# A minibinder along the strand edge of PncC

An arginine projects from an exposed strand of nicotinamide-nucleotide amidohydrolase PncC, flanked in sequence by a histidine and a glutamate. An 84-residue minibinder starts with its third strand paired along this stretch. All structures and binding changes here come from computational assessment of predicted interfaces, and none is measured.

Target sequence: MTETLSPALPDDIEALVHAVLRAARDRDRTLATAESCTGGLLASLLTDVEGAGHVFERGFVCYSEDAKCELLGIARERIDSCGAVSREVAVAMAKGAILRSHADIAMAITGFAGAGGPGDEEGLVHLACALRGGATTHREAHFGAIGRGAIRIASLRAALEMMRDAIG

Starting binder: SVELDIGMDLDALKRFFKRNGINADDLDEDDLDDVRIYPGPGDDDDDDDDDDLRVFIIRPFRKGGYRYIDTIEIARERFLRQLQ

The predicted pose of the binder on its target:
């Protein structure tokens, strides 16, 4: 199986990472992440460029529902009523990451990267990007049943594009 | 809740999206019919340190063979200022 970190990434994702980090540095913005289905891959990408380490402030890997509540302050009732893969929870993850960090911008990802259980839509991914003191953007993506790896890569690409656009 | 009809033209909408971190360079006049702007819900206990109202702007679109729905959540006061 292909090792999925750094040297094996698609060229467009590497370019997006550099674009995000350069924009954040140029605008004096710091970044945080809150990741579920991507398992910390976004944070790994944002920390894997020499000379850019001060741009990334912190990352949260909140794979379980308990972790979402405990790390990011999300009300259990919101997860119970909306589901962990939802607009409401993605937005709450991004806002929670802002509140629990010093970052100017936080990017959240929650979704079904694999087939999951009954009723789970493979490839449904919710993304949210929160600006400290500003707007929060959300994206509902339907990637389809294209496989766990491809869904995670598409999620990372969407997240990086949203971050680049949020930084300006 | 009430759907707002603010008469926003394409250039104004593109400026608004750009200010809020959404790339809208590929929007065209046909896409305007799919954009909806609603006032947000009223008082909410988990977000009551500013304006009690939030504006949700819902934008469906397609890119690279995938379907997306984007939403912007913004305080009402900020939204009204950005309409200039």
């Amino acid at each position: 199986m292909t090792e999925t970190l750094s040297p094996a990434l698609p060229d467009d994702i590497e370019a997006l990472v550099h674009a995000v980090l350069r924009a954040a540095r140029d605008r004096d913005r710091t970044l945080a992440t809150a990741e579920s289905c991507t398992g910390g891959l976004l944070a790994s990408l944002l920390t894997d460029v020499e000379g850019a380490g001060h741009v990334f402030e912190r990352g949260f890997v909140c794979y379980s529902e308990d972790a979402k509540c405990e790390l990011l302050g999300i009300a259990r009732e919101r997860i119970d009523s909306c589901g962990a893969v939802s607009r409401e929870v993605a937005v709450a993850m991004a806002k929670g990451a802002i509140l629990r960090s010093h970052a100017d911008i936080a990017m959240a990802i929650t979704g079904f990267a694999g087939a999951g259980g009954p009723g789970d839509e493979e490839g449904l991914v919710h993304l949210a990007c929160a600006l400290r003191g500003g707007a929060t953007t959300h994206r509902e993506a339907h990637f389809g049943a294209i496989g766990r790896g491809a869904i995670r890569i598409a999620s990372l690409r969407a997240a990086l594009e949203m971050m680049r656009d949020a930084i300006g | 809740s009430v759907e707002l009809d603010i008469g926003m033209d394409l250039d104004a909408l593109k400026r608004f999206f750009k200010r809020n971190g959404i790339n809208a360079d590929d929007l065209d006049e046909d896409d305007l019919d799919d954009v909806r702007i609603y006032p947000g819900p009223g008082d909410d206990d988990d977000d009551d340190d500013d304006d009690d109202l939030r504006v949700f702007i819902i934008r469906p679109f397609r890119k690279g063979g995938y379907r997306y729905i984007d939403t912007i959540e913004i305080a009402r006061e900020r939204f009204l200022r950005q309409l200039q």

Binder R67, I69, T71 and E73 form backbone hydrogen bonds with target H142, E140, H138 and T136, respectively. Each mutant is built on and compared with the reference, the best design so far.

## The paired strands and their flanks

The binder is altered by D70H+I72A, and its predicted grip loosens greatly. In the reference, binder D70 lies against target R139 in a salt bridge, while I72 only grazes target A135, T136 and T137. The mutant has no reliable placement and is dropped. Losing the charge pair is a plausible cause, although the substitutions are not tested separately.

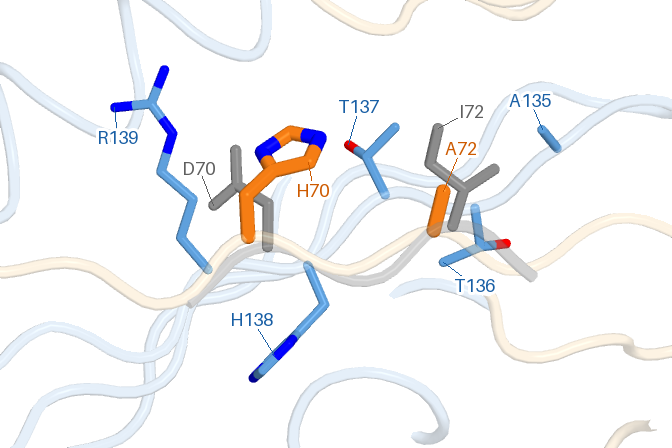
D70H+I72A beside target A135 through R139, with old side chains gray, new ones orange and target residues blue. Throughout, dashed lines are the polar contacts of just the one model drawn; the text counts only contacts that most of the models share.

Given K63R+E73D, the mutant is expected to bind about as well as the reference, which stays. Binder position 63 loses its salt bridge to target E161. The shorter acid at 73 keeps its backbone bond but trades target K95 for R87, and nearby aromatic contacts rearrange. The E161 pairing appears dispensable in this setting.

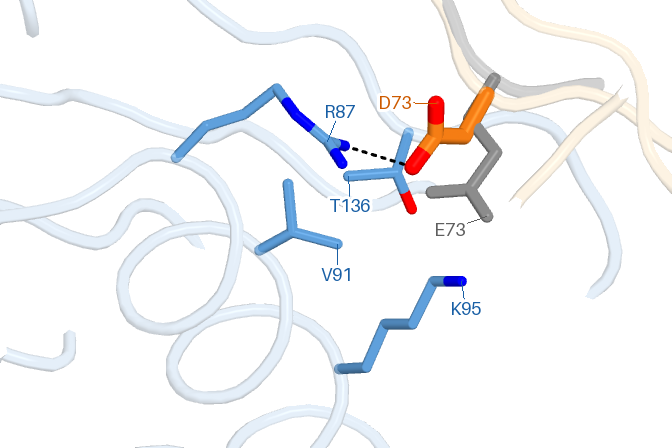
E73D with target R87, V91, K95 and T136.

Next comes Y68I+D70I+R78Y, which is predicted to hurt binding badly. It removes the ring resting on target R139, A141 and F143, the acid paired with R139, and the binder arginine that hydrogen-bonds to the backbone of target G133. No dependable pose emerges, and any of these losses could contribute.

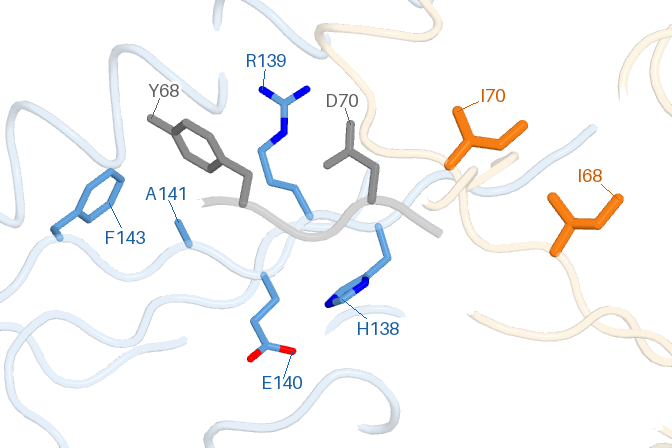
Y68I+D70I laid onto the earlier pose, near target R139, A141 and F143.

Mutant I22V+D43V is classified as enhancing predicted affinity. The smaller side chain at binder position 22 still rests on target T137, and loop position 43 has no stable target contact before or after. Binder F61 leaves target R139. These contacts do not explain the gain, but both substitutions enter the reference.

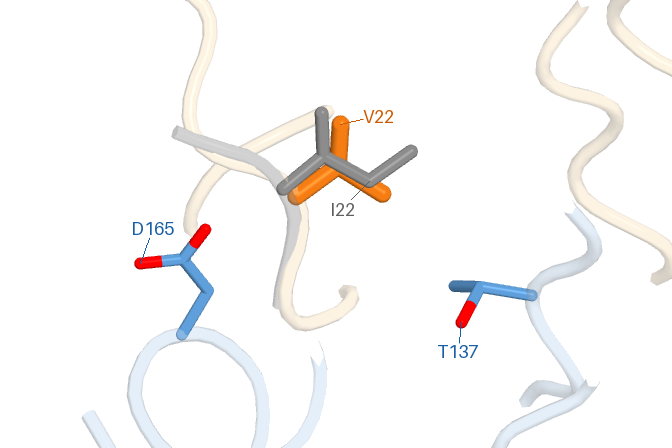
I22V beside target T137 and D165.

## The acidic loop and the strand's middle

The D45V+F56Y+T71I mutant probably binds much less strongly, according to the model. Previously unengaged, binder position 45 now meets target A92, K95, G96 and L99, and its loop neighbours also make contact. Binder position 56 still only brushes target R87. I71 keeps the backbone bond to target H138 but loses threonine's packing against R87. The added loop contacts do not save the combination.

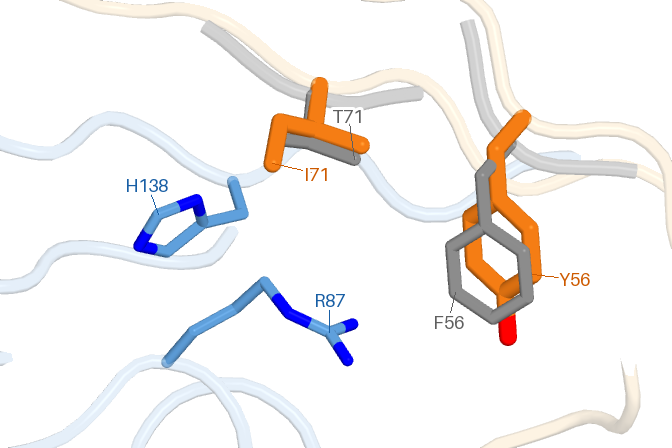
T71I+F56Y near target R87 and H138.

Carrying D44G+T71I, the binder is predicted to engage the target far less readily. Binder G44 edges up to target R78 and V43 gains helix contacts, yet I71 again loses target R87. As the substitution shared with the previous mutant, T71I is the likely liability, perhaps because a larger, nonpolar group fits poorly between arginine and histidine.

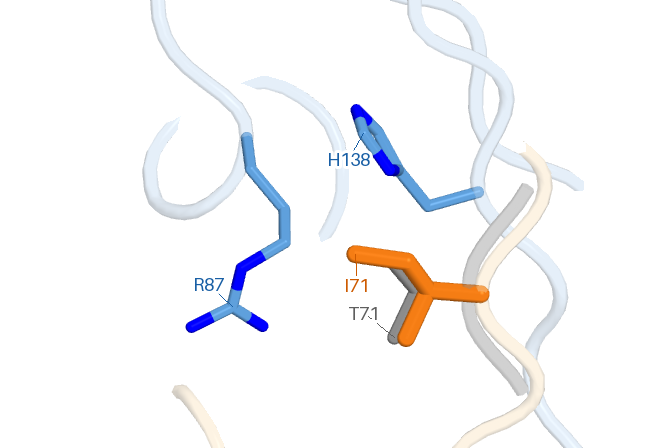
T71I with target R87 and H138.

## Side chains along the pairing strand

Substituting I69M+E73R sharply weakens the modelled grip. Both backbone bonds survive, but binder M69 no longer lies against target E140, and R73 puts a positive charge beside target K95 where a salt bridge had been. Binder K63 also loses target E161. Repulsion is a reasonable explanation, though lost packing may share the blame.

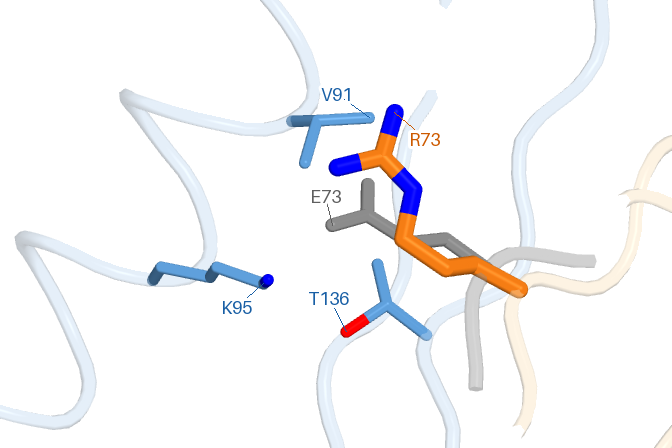
E73R with target V91, K95 and T136.

Given R54Q+D70F, the mutant is expected to fall far short of the reference. Neutralizing binder R54 should relieve its like-charge encounter with target K95, but F70 cannot form the salt bridge to target R139. The binder finds no convincing position, as with the earlier replacements of D70.

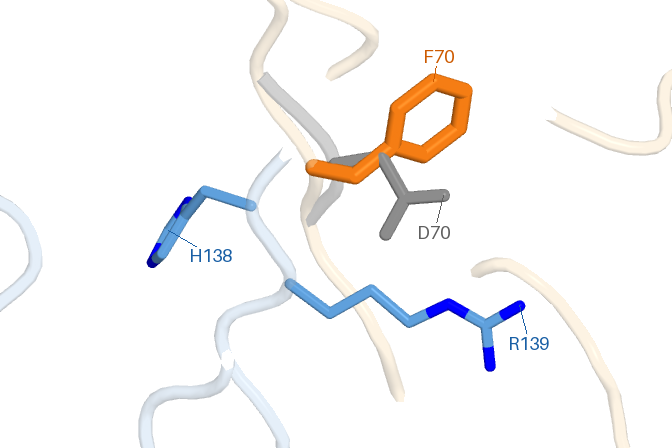
D70F beside target H138 and R139.

Consider D70E+T71H+I72Q, which severely harms computed binding. It alters the binder's salt bridge to target R139, its packing against R87 and H138, and a glancing contact near T137, leaving no trustworthy pose. Glutamate retains the charge, so acid length may matter, but the bulky histidine or the glutamine could equally be responsible.

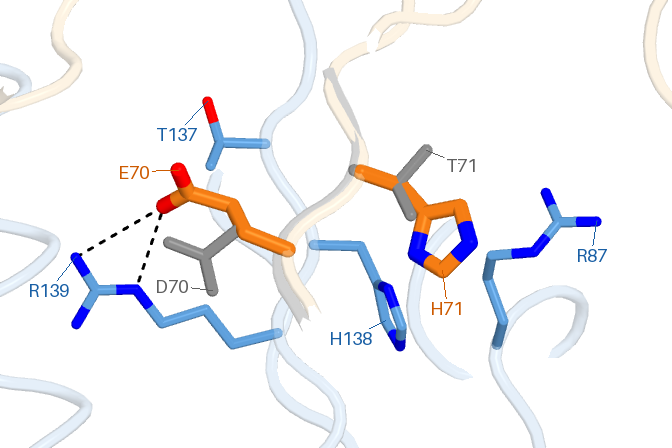
T71H+D70E with target R87, T137, H138 and R139.

Mutant R67Y+I69L is classed as reducing predicted affinity. Backbone pairing and packing against target H142 and E140 persist, and binder F61 returns to target R139. What disappears is the additional hydrogen bond from binder R67 to H142. That loss, the aromatic bulk or leucine's different branching might account for the decline.

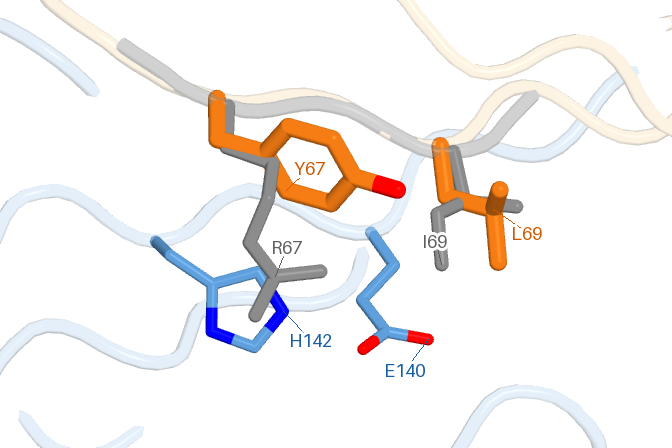
R67Y+I69L opposite target E140 and H142.

The G21W+I69N+T71H mutant is expected to bind far less strongly. Tryptophan replaces a binder glycine that skirts target T137, M162, D165 and A166, while the strand positions facing target E140 and H138 also change. The complex cannot be placed with confidence. Crowding and lost nonpolar packing are both possible causes.

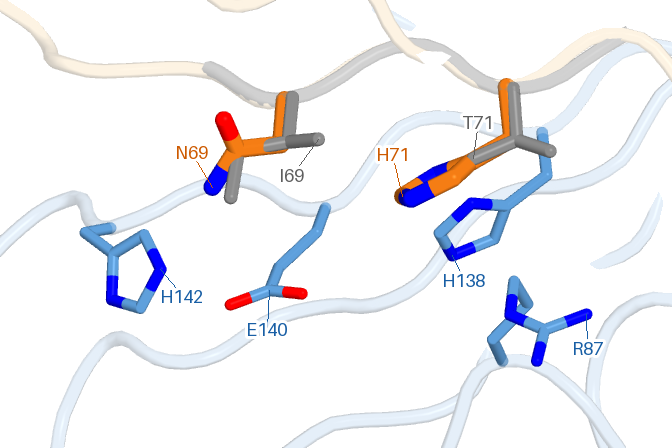
T71H+I69N near target R87, H138, E140 and H142.

## The helical face and the strand's ends

With D44G+D45V, the binder is predicted to bind more readily. Neither aspartate had a lasting target contact. Now binder G44 makes a backbone hydrogen bond to target R78, V45 nestles among target G73, A92, K95, G96 and L99, and V43 meets target E88, V91 and A92. Valine plausibly suits this partly nonpolar surface, while glycine may help the loop turn. Both are carried forward, and their success here further implicates T71I in the earlier losses.

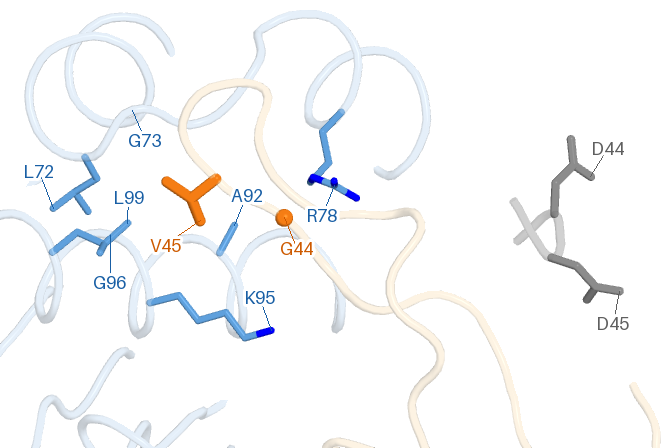
D44G+D45V near target R78, A92, K95, G96 and L99, with the old binder laid onto the new pose.

The binder is altered by Y68L+E73Q, and its computed hold slackens drastically. The reference has a ring over target R139, A141 and F143 and an acid paired with target K95. The mutant has neither and lacks a credible pose. Each position has featured in an earlier large loss, so neither can be singled out.

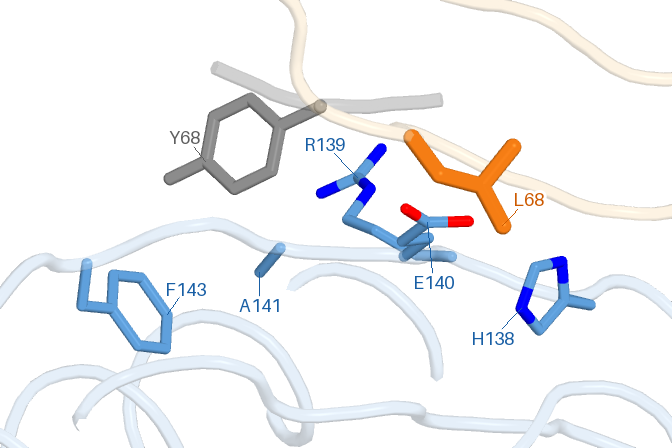
Y68L laid onto the earlier pose, near target R139, A141 and F143.

Given D9S+Y66I, the mutant is expected to surpass the reference, and it takes its place. Binder position 9 has no persistent target contact in either form. I66 keeps tyrosine's contact with target F143 but gives up I146. A ring seems unnecessary here, though the contacts leave the improvement unexplained.

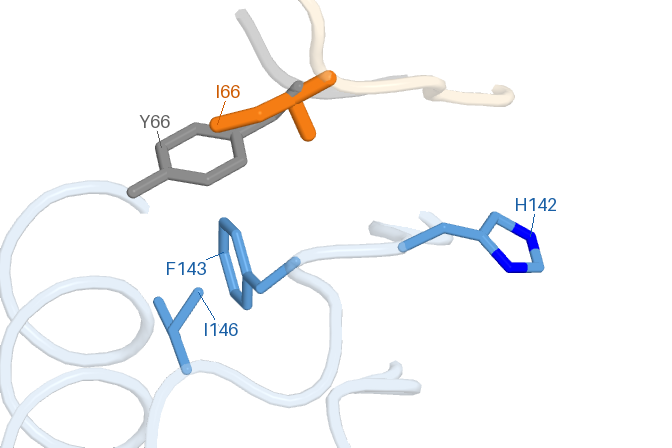
Y66I beside target H142, F143 and I146.

Turning to G42A+T71I, the prediction is that it hurts binding. Binder A42 comes just within reach of target K95, while V43 and V45 shed some helix contacts. I71 retains packing against target R87 this time, but loses the extra hydrogen bond that T71 makes to target H138 in this reference. A disturbed loop and the missing hydroxyl could both contribute.

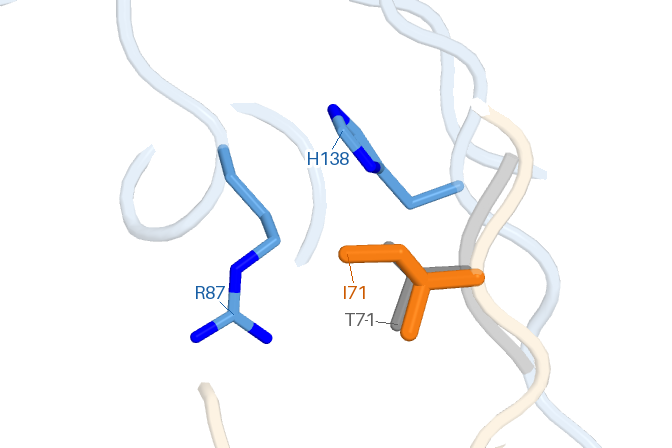
T71I alongside target R87 and H138.

## The first helix and the neighbouring strand contacts

Mutant M8L+F16I+K18R is classified as affinity-enhancing in the model and becomes the reference. None of these binder positions steadily touches the target before or after. Elsewhere, binder G21 gains a backbone bond with target A166, and I72 settles against target T137. A shift in the binder's own packing may be responsible, with no individual substitution identifiable as the cause.

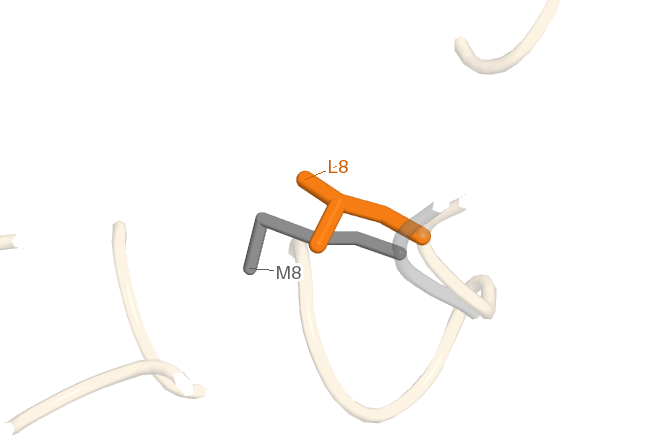
M8L in the binder, with no target residue near enough to draw.

The V22N+T71Q mutant is modelled as binding much less strongly. Binder N22 only skims target T137, where valine sat snugly, and Q71 loses the packing and extra hydrogen bond to target H138 while keeping the backbone bond. The recently gained contacts of binder G21 and I72 vanish. Polarity alone may not replace threonine, although V22N confounds that reading.

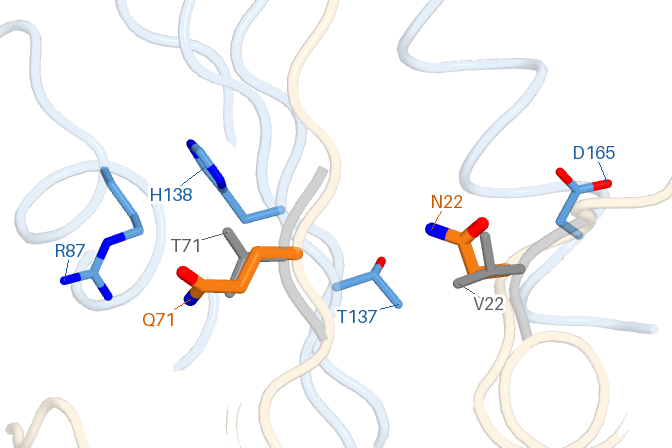
T71Q+V22N with target R87, T137, H138 and D165.

Bearing I66T+R67A, the binder is predicted to bind much as before, so the reference stands. Binder T66 still touches target F143, and V45 picks up target G73. A67 keeps its backbone bond and packing with target H142 without arginine's extra hydrogen bond. That bond therefore looks like an insufficient explanation for the R67Y+I69L result.

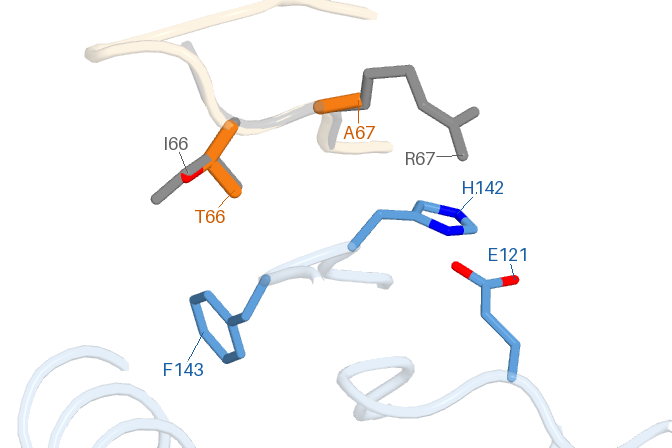
R67A+I66T near target E121, H142 and F143.

## The whole interface

The best design carries M8L+D9S+F16I+K18R+I22V+D43V+D44G+D45V+Y66I. It is predicted to bind far better than the start, with a confidently modelled interface.

Final binder: SVELDIGLSLDALKRIFRRNGVNADDLDEDDLDDVRIYPGPGVGVDDDDDDDLRVFIIRPFRKGGIRYIDTIEIARERFLRQLQ

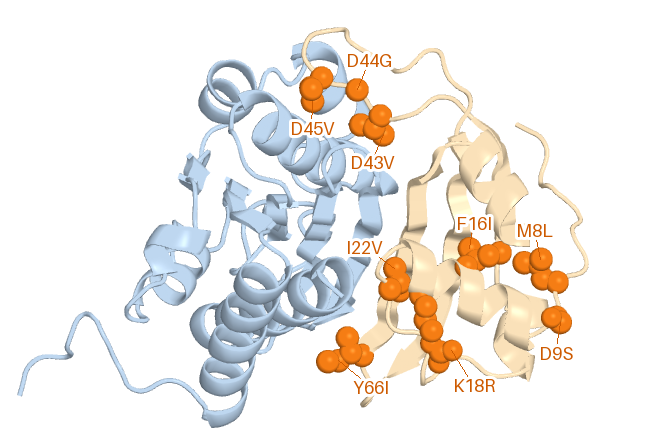
The final complex, with the target pale blue, the binder pale orange and side chains that differ from the start as orange spheres.

The predictions favor a binder strand paired with target T136 through H142. Its preferred side chains appear to be an aromatic at 68 and aspartate at 70 against target R139, isoleucine at 69 against E140, threonine at 71 between R87 and H138, and an acid at 73 near K95 or R87. Binder positions 66 and 67 tolerate smaller residues. All these preferences are inferred from combined substitutions.

Beside the strand, the predictions favor binder valines at 43 and 45, linked by glycine, covering the target helix from E88 to L99. On the other flank they favor a small nonpolar residue at binder 22 against target T137, with binder G21 bonded to target A166.

They argue against replacing binder D70 or Y68, enlarging T71, or placing a positive charge at 73 beside target K95. Added loop contacts improve predicted binding only in the mutants that leave the strand's central side chains intact.